Q: The target is a DUF1499 domain-containing protein from Acetobacteraceae, possibly a single domain of it, with this sequence: MSGGGDRPRPGIGALFARGAGGGLPPPEPIDFPRLVLPGTPNAFLAAPETHPGPKHRALPPLDLPPERVWRALRGLAADFPRTWRRAEWPELRQAEWVARTALLNFPDLVTAQVEALPDGRSAVWLYSRSLFGRSDLGANRRRGEAWLAALDAALAPR

The starting design is a 79-residue minibinder: MSLEAPRAFAKKQLAEFKKFLEENPLEELGDEKIEDLAEEIIELLEQMANAESEEEADDLAERAHSAEHKFVARLERHQ

The predicted pose of the binder on its target:
Amino acid sequence: MSGGGDRPRPGIGALFARGAGGGLPPPEPIDFPRLVLPGTPNAFLAAPETHPGPKHRALPPLDLPPERVWRALRGLAADFPRTWRRAEWPELRQAEWVARTALLNFPDLVTAQVEALPDGRSAVWLYSRSLFGRSDLGANRRRGEAWLAALDAALAPR
Amino acid sequence: MSLEAPRAFAKKQLAEFKKFLEENPLEELGDEKIEDLAEEIIELLEQMANAESEEEADDLAERAHSAEHKFVARLERHQ
Repeated sequence: MSGGGDRPRPGIGALFARGAGGGLPPPEPIDFPRLVLPGTPNAFLAAPETHPGPKHRALPPLDLPPERVWRALRGLAADFPRTWRRAEWPELRQAEWVARTALLNFPDLVTAQVEALPDGRSAVWLYSRSLFGRSDLGANRRRGEAWLAALDAALAPR
Repeated sequence: MSLEAPRAFAKKQLAEFKKFLEENPLEELGDEKIEDLAEEIIELLEQMANAESEEEADDLAERAHSAEHKFVARLERHQ
């Protein structure tokens, strides 16, 4: 019998039922070569190694066609909890996602782009940052690294 | 740039969190520390909803996020 257990217990599941939600600025594409990083330690930028501006991680080009890399990138959010795509700019091969915390729904934004290089290879840009707060305790770096690892896995030969 | 965004976010999350607590009474868990964390979250969100500068709002958001992490970790111990 479920005597003492017939009342619902507080659970994370009810919190996880929240969707992408509102309260976000309208999405706009990022002009990555001109991106200015915030002064606060709540952002992470992975950028092509040829990018002359500041970045936290330099990425070598991928010896894969841009459309192949773009298709893989567009599917990555499914690998991550509480993460939804909120905008896509296919002509730029750029998209943006929101990742929200489990209880208070704090939003972090992820914007990524695949750039077609003249030699047919691909350059990747990935930018993860918090909308609120000064410090993210390394959360955006961990997310960015996890996304890059997931992209590599999706592109690995079978 | 505007204080409207963090204040509005805090007001919405405060209302939703209070509704969660009404629907899911924490006293059933017998854990005074998780109740203390819930009260801390409420207080921080109330202060964030009334922040008087962007710097204050950012500080409160960071503290609320930290309290959230502790609360969620402790709640998971009861699952």

What site does it cover?

A: The site centers on the target's Thr101 to Pro107, rich in hydrophobic side chains, and its loop from Leu131 to Ser135. Target Pro10, Ile12, Leu15 and Arg18 extend the surface. All structures and binding changes here are computed, and none is confirmed by measurement.

Q: The first round pairs Phe17Tyr in the binder's first helix with Ile41Leu in its second. How does it fare?

A: It ranks lower, so the start remains the running best. Tyrosine rests on target Leu103 as phenylalanine does, but leucine only grazes target Leu103 and Leu104, whereas isoleucine sits against the latter. Either replacement could be responsible.

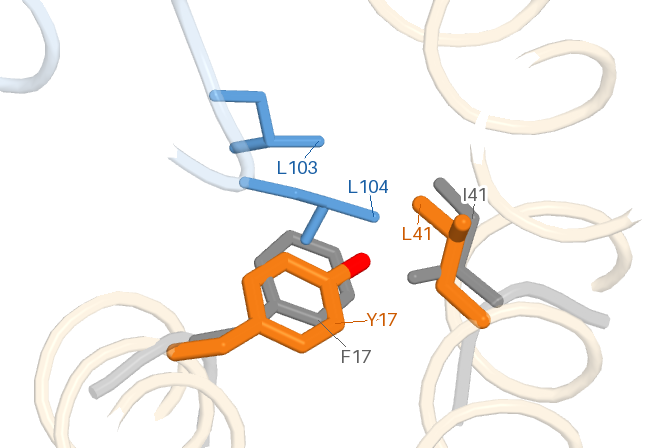
Phe17Tyr and Ile41Leu beside target Leu103 and Leu104, with old side chains gray, new ones orange and target residues blue. Here and below, any dashes link polar atoms that lie close in one sampled model; the text goes by what most predictions agree on, which may be fewer bonds.

Q: What about Phe17Glu?

A: Predicted affinity is far lower. Phenylalanine covers target Leu103, while the variant cannot be placed reliably. Burying a charge against leucine is probably costly.

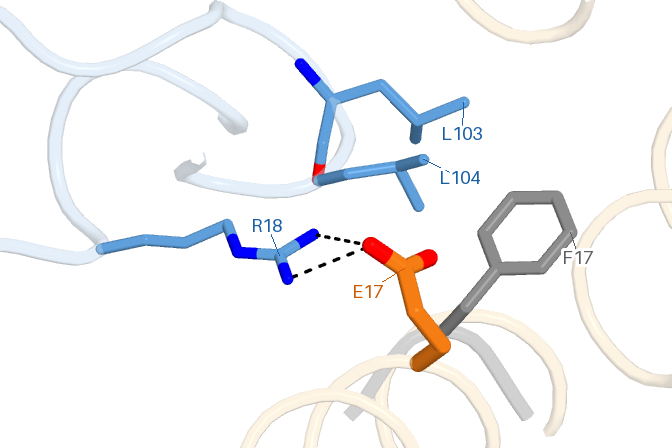
Phe17Glu with target Arg18, Leu103 and Leu104.

Q: And Gln79His, at the binder's C-terminus?

A: It ranks about the same and is not kept. Both residues hydrogen-bond to the backbone of target Pro10, and histidine's added contact with target Gly11 brings no evident benefit.

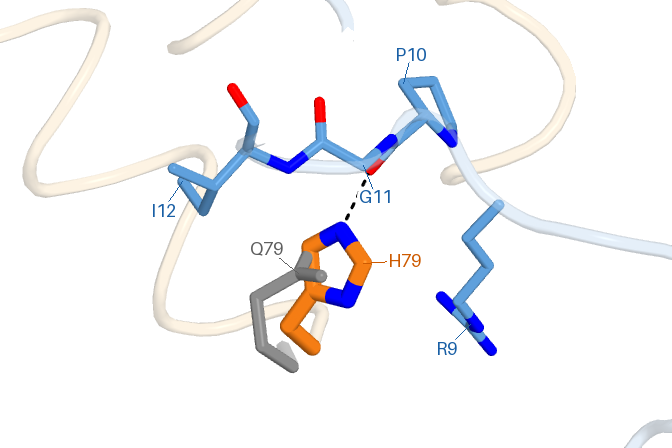
Gln79His near target Pro10 and Gly11.

Q: How does Phe17Trp compare?

A: It underperforms in silico. Tryptophan keeps the contact with target Leu103, which binder Val72 now also reaches, but binder Glu68 loses its packing against target Thr101. The larger ring may shift its neighbors.

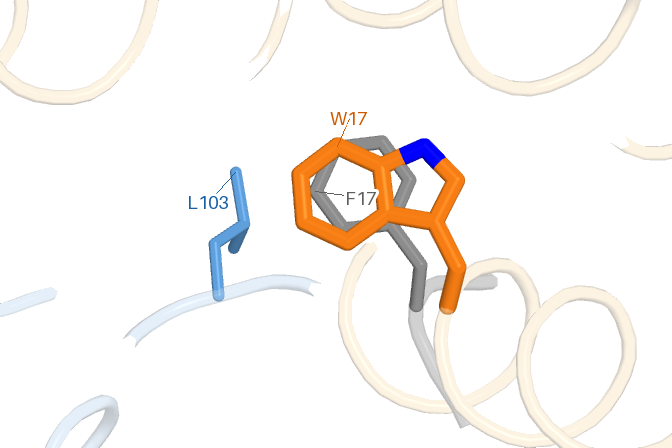
Phe17Trp beside target Leu103.

Q: What does Phe9Gln do in the first helix?

A: It is predicted to destabilize the complex greatly. The original ring nestles among target Asn105, Phe106, Pro107 and Phe132, linking two segments of the site. With polar glutamine, no dependable binding arrangement emerges.

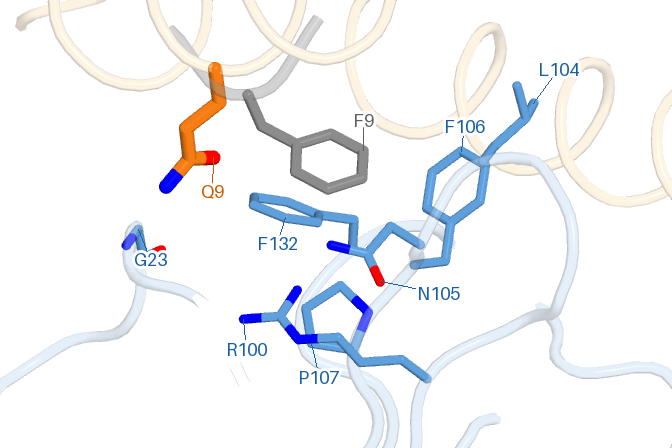
Phe9Gln laid onto the earlier pose, with target Asn105, Phe106, Pro107 and Phe132.

Q: And Glu28Tyr, in a binder loop?

A: Predicted binding is essentially unchanged, so glutamate stays. Its salt bridge to target Arg7 gives way to tyrosine lying against that arginine, suggesting the charge pair is replaceable.

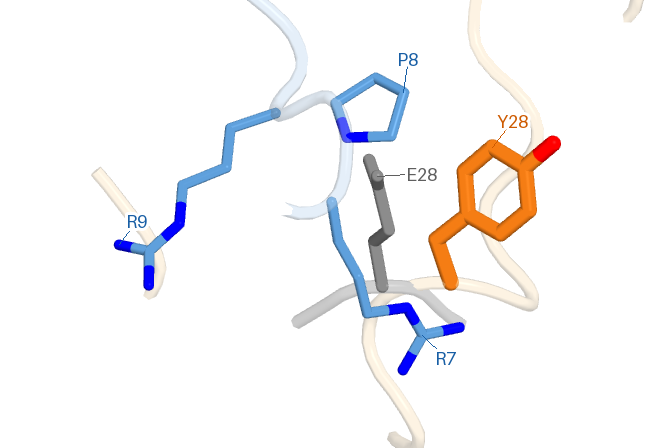
Glu28Tyr with target Arg7, Pro8 and Arg9.

Q: What happens with Phe9Val?

A: It ranks far lower, and its placement is uncertain. Valine is hydrophobic but probably too short to span target Phe106, Pro107 and Phe132. Taken with glutamine, this suggests the ring's size and shape matter.

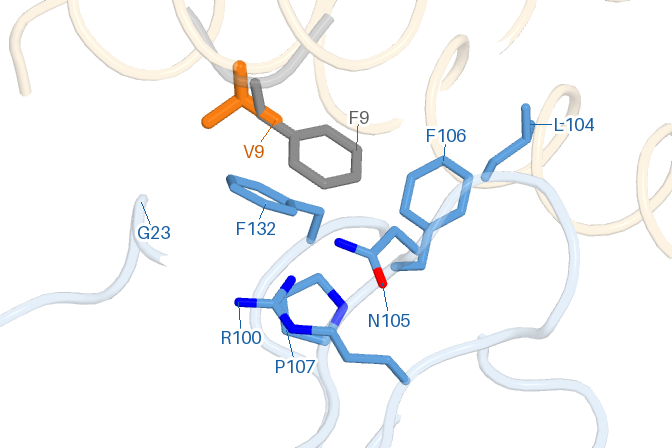
Phe9Val laid onto the earlier pose, with target Phe106, Pro107 and Phe132.

Q: How about Leu26Val, in the loop after the first helix?

A: It ties with the running best and is left out. Neither side chain touches the target consistently. Elsewhere, binder Val72 gains contact with target Leu103 while binder Glu76 leaves target Ile12.

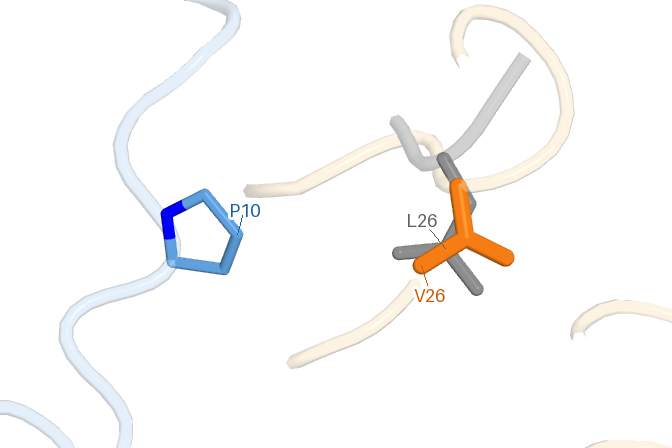
Leu26Val with target Pro10.

Q: What comes of Ala64Tyr, in the third helix?

A: It is predicted to diminish binding sharply. Alanine lies against target Phe106, and the tyrosine variant has no convincing fit. There is probably no room for a large ring.

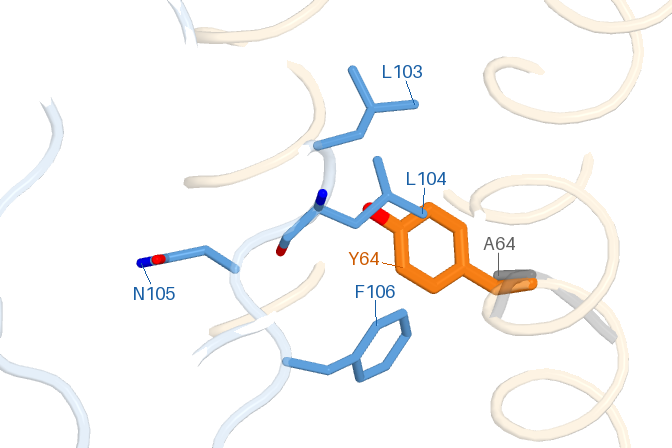
Ala64Tyr laid onto the earlier pose, with target Leu104 and Phe106.

Q: And Pro6Ser, in the first helix?

A: Predicted affinity is higher, making this the running best. Serine touches target Phe132 as proline does, and binder Met48 now reaches that ring too. Proline lacks a backbone amide hydrogen and restricts geometry, so removing it may let the helix settle better.

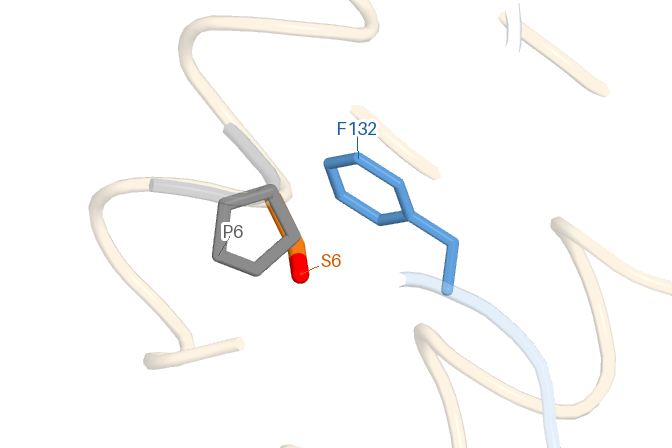
Pro6Ser beside target Phe132.

Q: With that carried forward, what do Phe9Ala and Glu68Asn do together?

A: The pair ranks far lower, with no reliable placement. Alanine removes the ring beside target Phe106 and Phe132. In the third helix, asparagine replaces a glutamate that hydrogen-bonds to target Thr101 and the backbone of target Ala102, Leu103 and Leu104. This round cannot separate the effects.

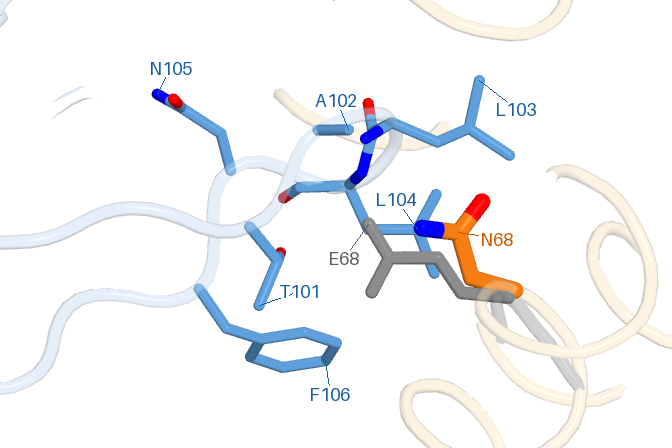
Glu68Asn laid onto the earlier pose, with target Thr101 through Phe106.

Q: What about Gln13Ala with Glu68Ile?

A: They are predicted to destabilize the complex severely, leaving its geometry unsettled. In the running best, the first helix's Gln13 leans on target Leu104. Alanine offers less reach, and isoleucine's side chain cannot make glutamate's hydrogen bonds, so both may contribute.

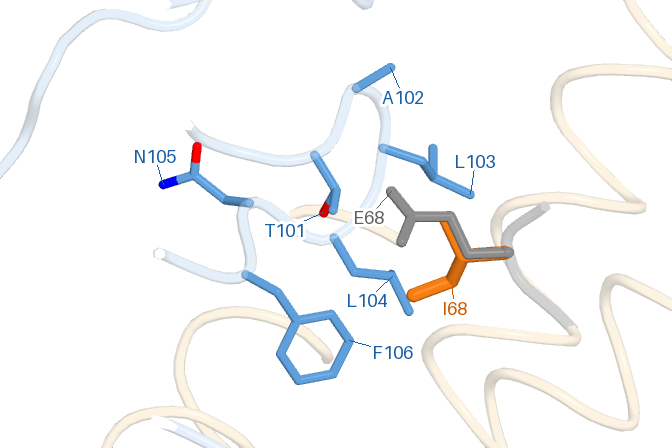
Glu68Ile laid onto the earlier pose, with target Thr101 through Phe106.

Q: How does Glu62Asp fare in the third helix?

A: It outperforms the running best in silico and takes its place. Glutamate simply rests against target Ser135, whereas aspartate contacts target Gly133 and hydrogen-bonds to the backbone of target Arg134 and Ser135. The shorter chain seems to position the same charge better. Binder Val72 also gains contact with target Ile12.

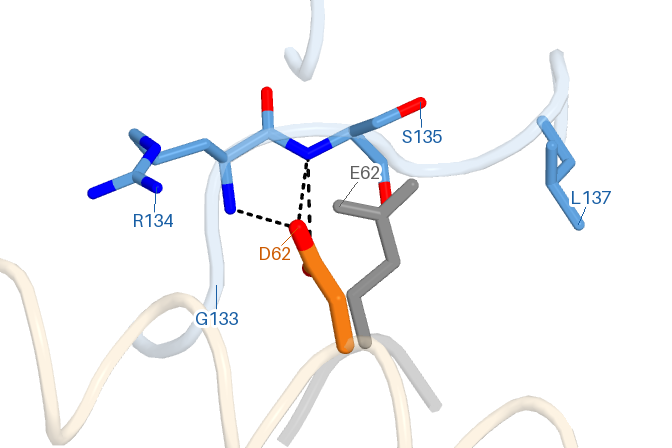
Glu62Asp with target Gly133, Arg134 and Ser135.

Q: And Phe20Met with Glu23Phe, both in the first helix?

A: The ranking holds about level, and neither is kept. Methionine takes over phenylalanine's contact with target Leu15, while binder position 23 makes no lasting contact either way. A few contacts disappear elsewhere, including the salt bridge to target Arg7, without evident net cost.

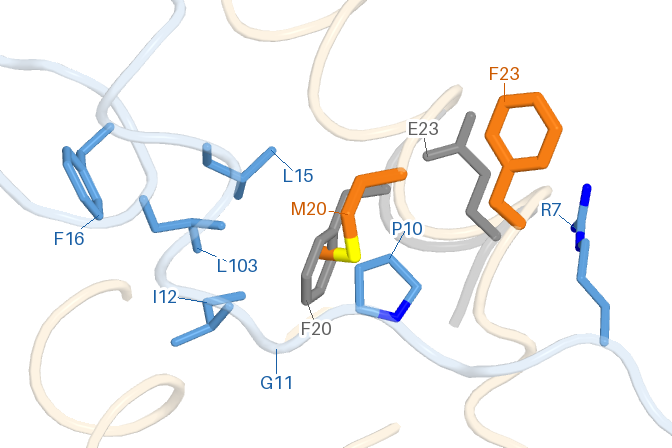
Phe20Met and Glu23Phe with target Arg7, Pro10, Ile12 and Leu15.

Q: What follows from Asp58Tyr plus Glu68Trp, in the third helix?

A: Predicted affinity is much lower, and no trustworthy pose appears. Binder Asp58 hydrogen-bonds to the backbone of target Gly133, as binder Glu68 does at target Leu103 and Leu104. Bulky aromatics probably cannot stand in for these carboxylates, though their separate costs are unknown.

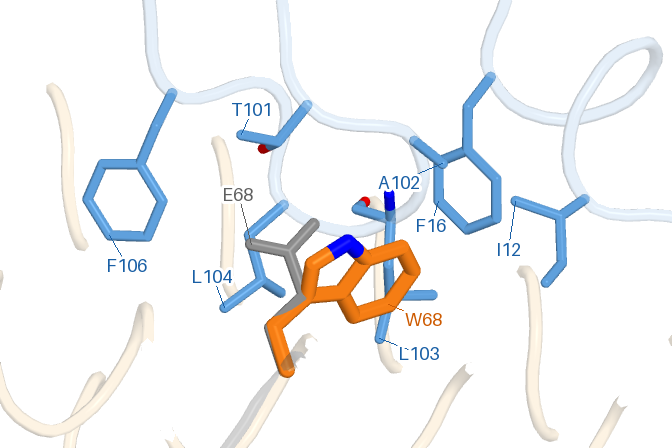
Glu68Trp laid onto the earlier pose, with target Thr101, Leu103 and Leu104.

Q: How about Glu55Asp with His65Lys, in the same helix?

A: They are predicted to boost binding, and both join the running best. Glutamate only brushes target Arg134, while the aspartate residue makes a backbone hydrogen bond with it. Histidine contacts target Thr101 and Phe106; lysine keeps the latter and hydrogen-bonds to the backbone of target Phe132. Binder Met48 also reaches target Phe106, though contacts with target Arg7 and Pro10 are lost. The added bonds may explain the gain, but neither replacement can claim it alone.

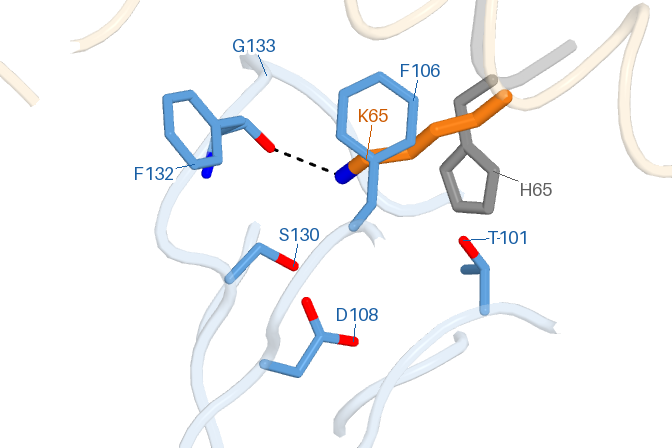
His65Lys with target Thr101, Phe106 and Phe132.

Q: And Leu75Lys, further along that helix?

A: Predicted affinity is about equal, so leucine stays. It touches target Ile12 while lysine finds no steady partner, suggesting that contact contributes little.

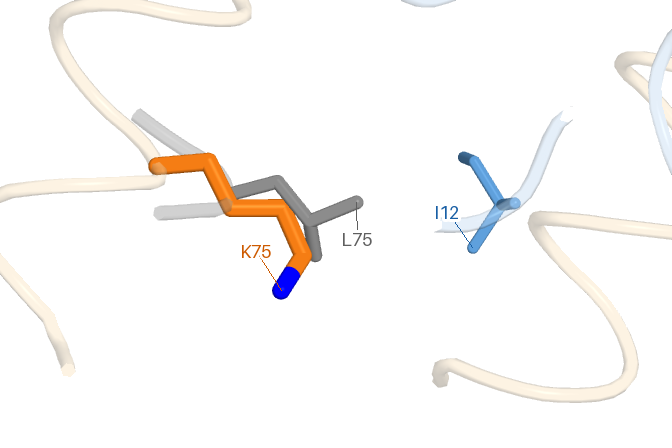
Leu75Lys with target Ile12.

Q: What does Glu68Ile do by itself?

A: It underperforms by a wide margin in silico. The hydrogen bonds to target Thr101 through Leu104 vanish, and isoleucine touches target Phe16 instead. Binder Ser6, Phe9 and Gln13 also lose contacts, despite gains for binder Phe71 and Leu75. The glutamate appears to hold the wider interface in register.

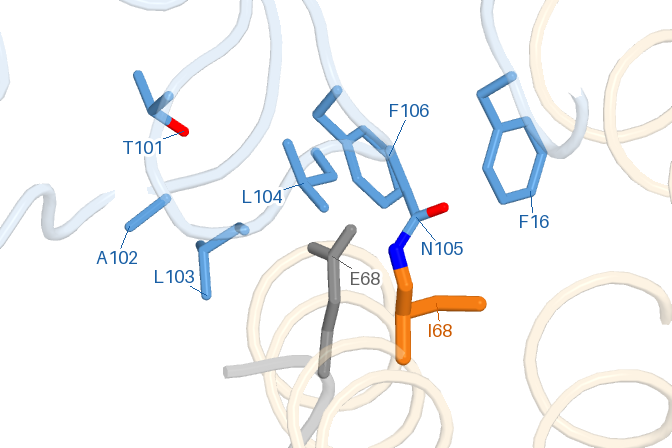
Glu68Ile with target Phe16 and Thr101 through Phe106.

Q: What about Ala61Ile with Val72Phe, also in the third helix?

A: They rank far lower. Isoleucine keeps alanine's contacts with target Phe106 and Phe132 and adds target Gly133. Phenylalanine keeps valine's contact with target Ala102 but trades target Ile12 for Phe16. Binder Asp58 exchanges its bond to the target's Gly133 backbone for a salt bridge with target Arg134, and binder Met48 leaves target Phe132. Bulk at either position may disturb the fit.

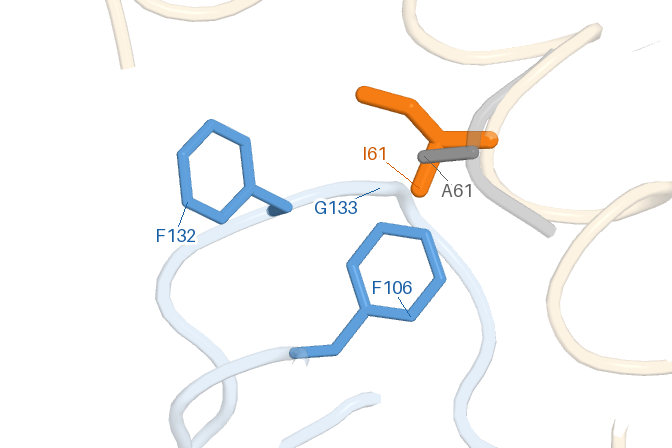
Ala61Ile with target Phe106, Phe132 and Gly133.

Q: Which design is best overall?

A: The one carrying Pro6Ser, Glu55Asp, Glu62Asp and His65Lys. It ranks far higher than the start and has a confidently predicted interface: MSLEASRAFAKKQLAEFKKFLEENPLEELGDEKIEDLAEEIIELLEQMANAESEDEADDLADRAKSAEHKFVARLERHQ

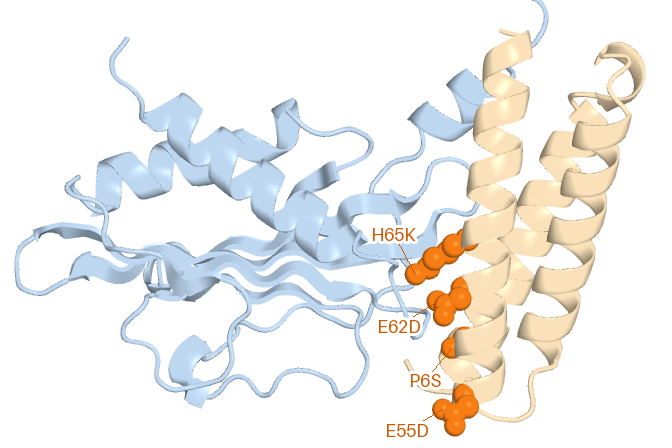
The final complex, with the target pale blue, the binder pale orange and side chains that differ from the start as orange spheres.

Q: What does this target want from a binder?

A: The predictions favor close hydrophobic packing supported by hydrogen bonds to the target's loop backbones. For packing, they prefer binder Phe9 against target Phe106, Pro107 and Phe132, binder Phe17 against target Leu103, and a small residue at binder position 64, possibly also 61. Serine is preferred to proline at binder position 6.

For hydrogen bonding, they favor binder Glu68 at target Thr101 through Leu104 and binder Asp62 at target Arg134 and Ser135. Binder Asp58 probably helps nearby, and binder Asp55 and Lys65 are supported as a pair.

Binder positions 20, 23, 26, 28, 75 and 79 tolerate the replacements tried. The predictions argue against shrinking the binder's Phe9, charging or enlarging its Phe17, crowding its Ala64, or giving up its Glu68 for a hydrophobic side chain, even with leucines close by on the target.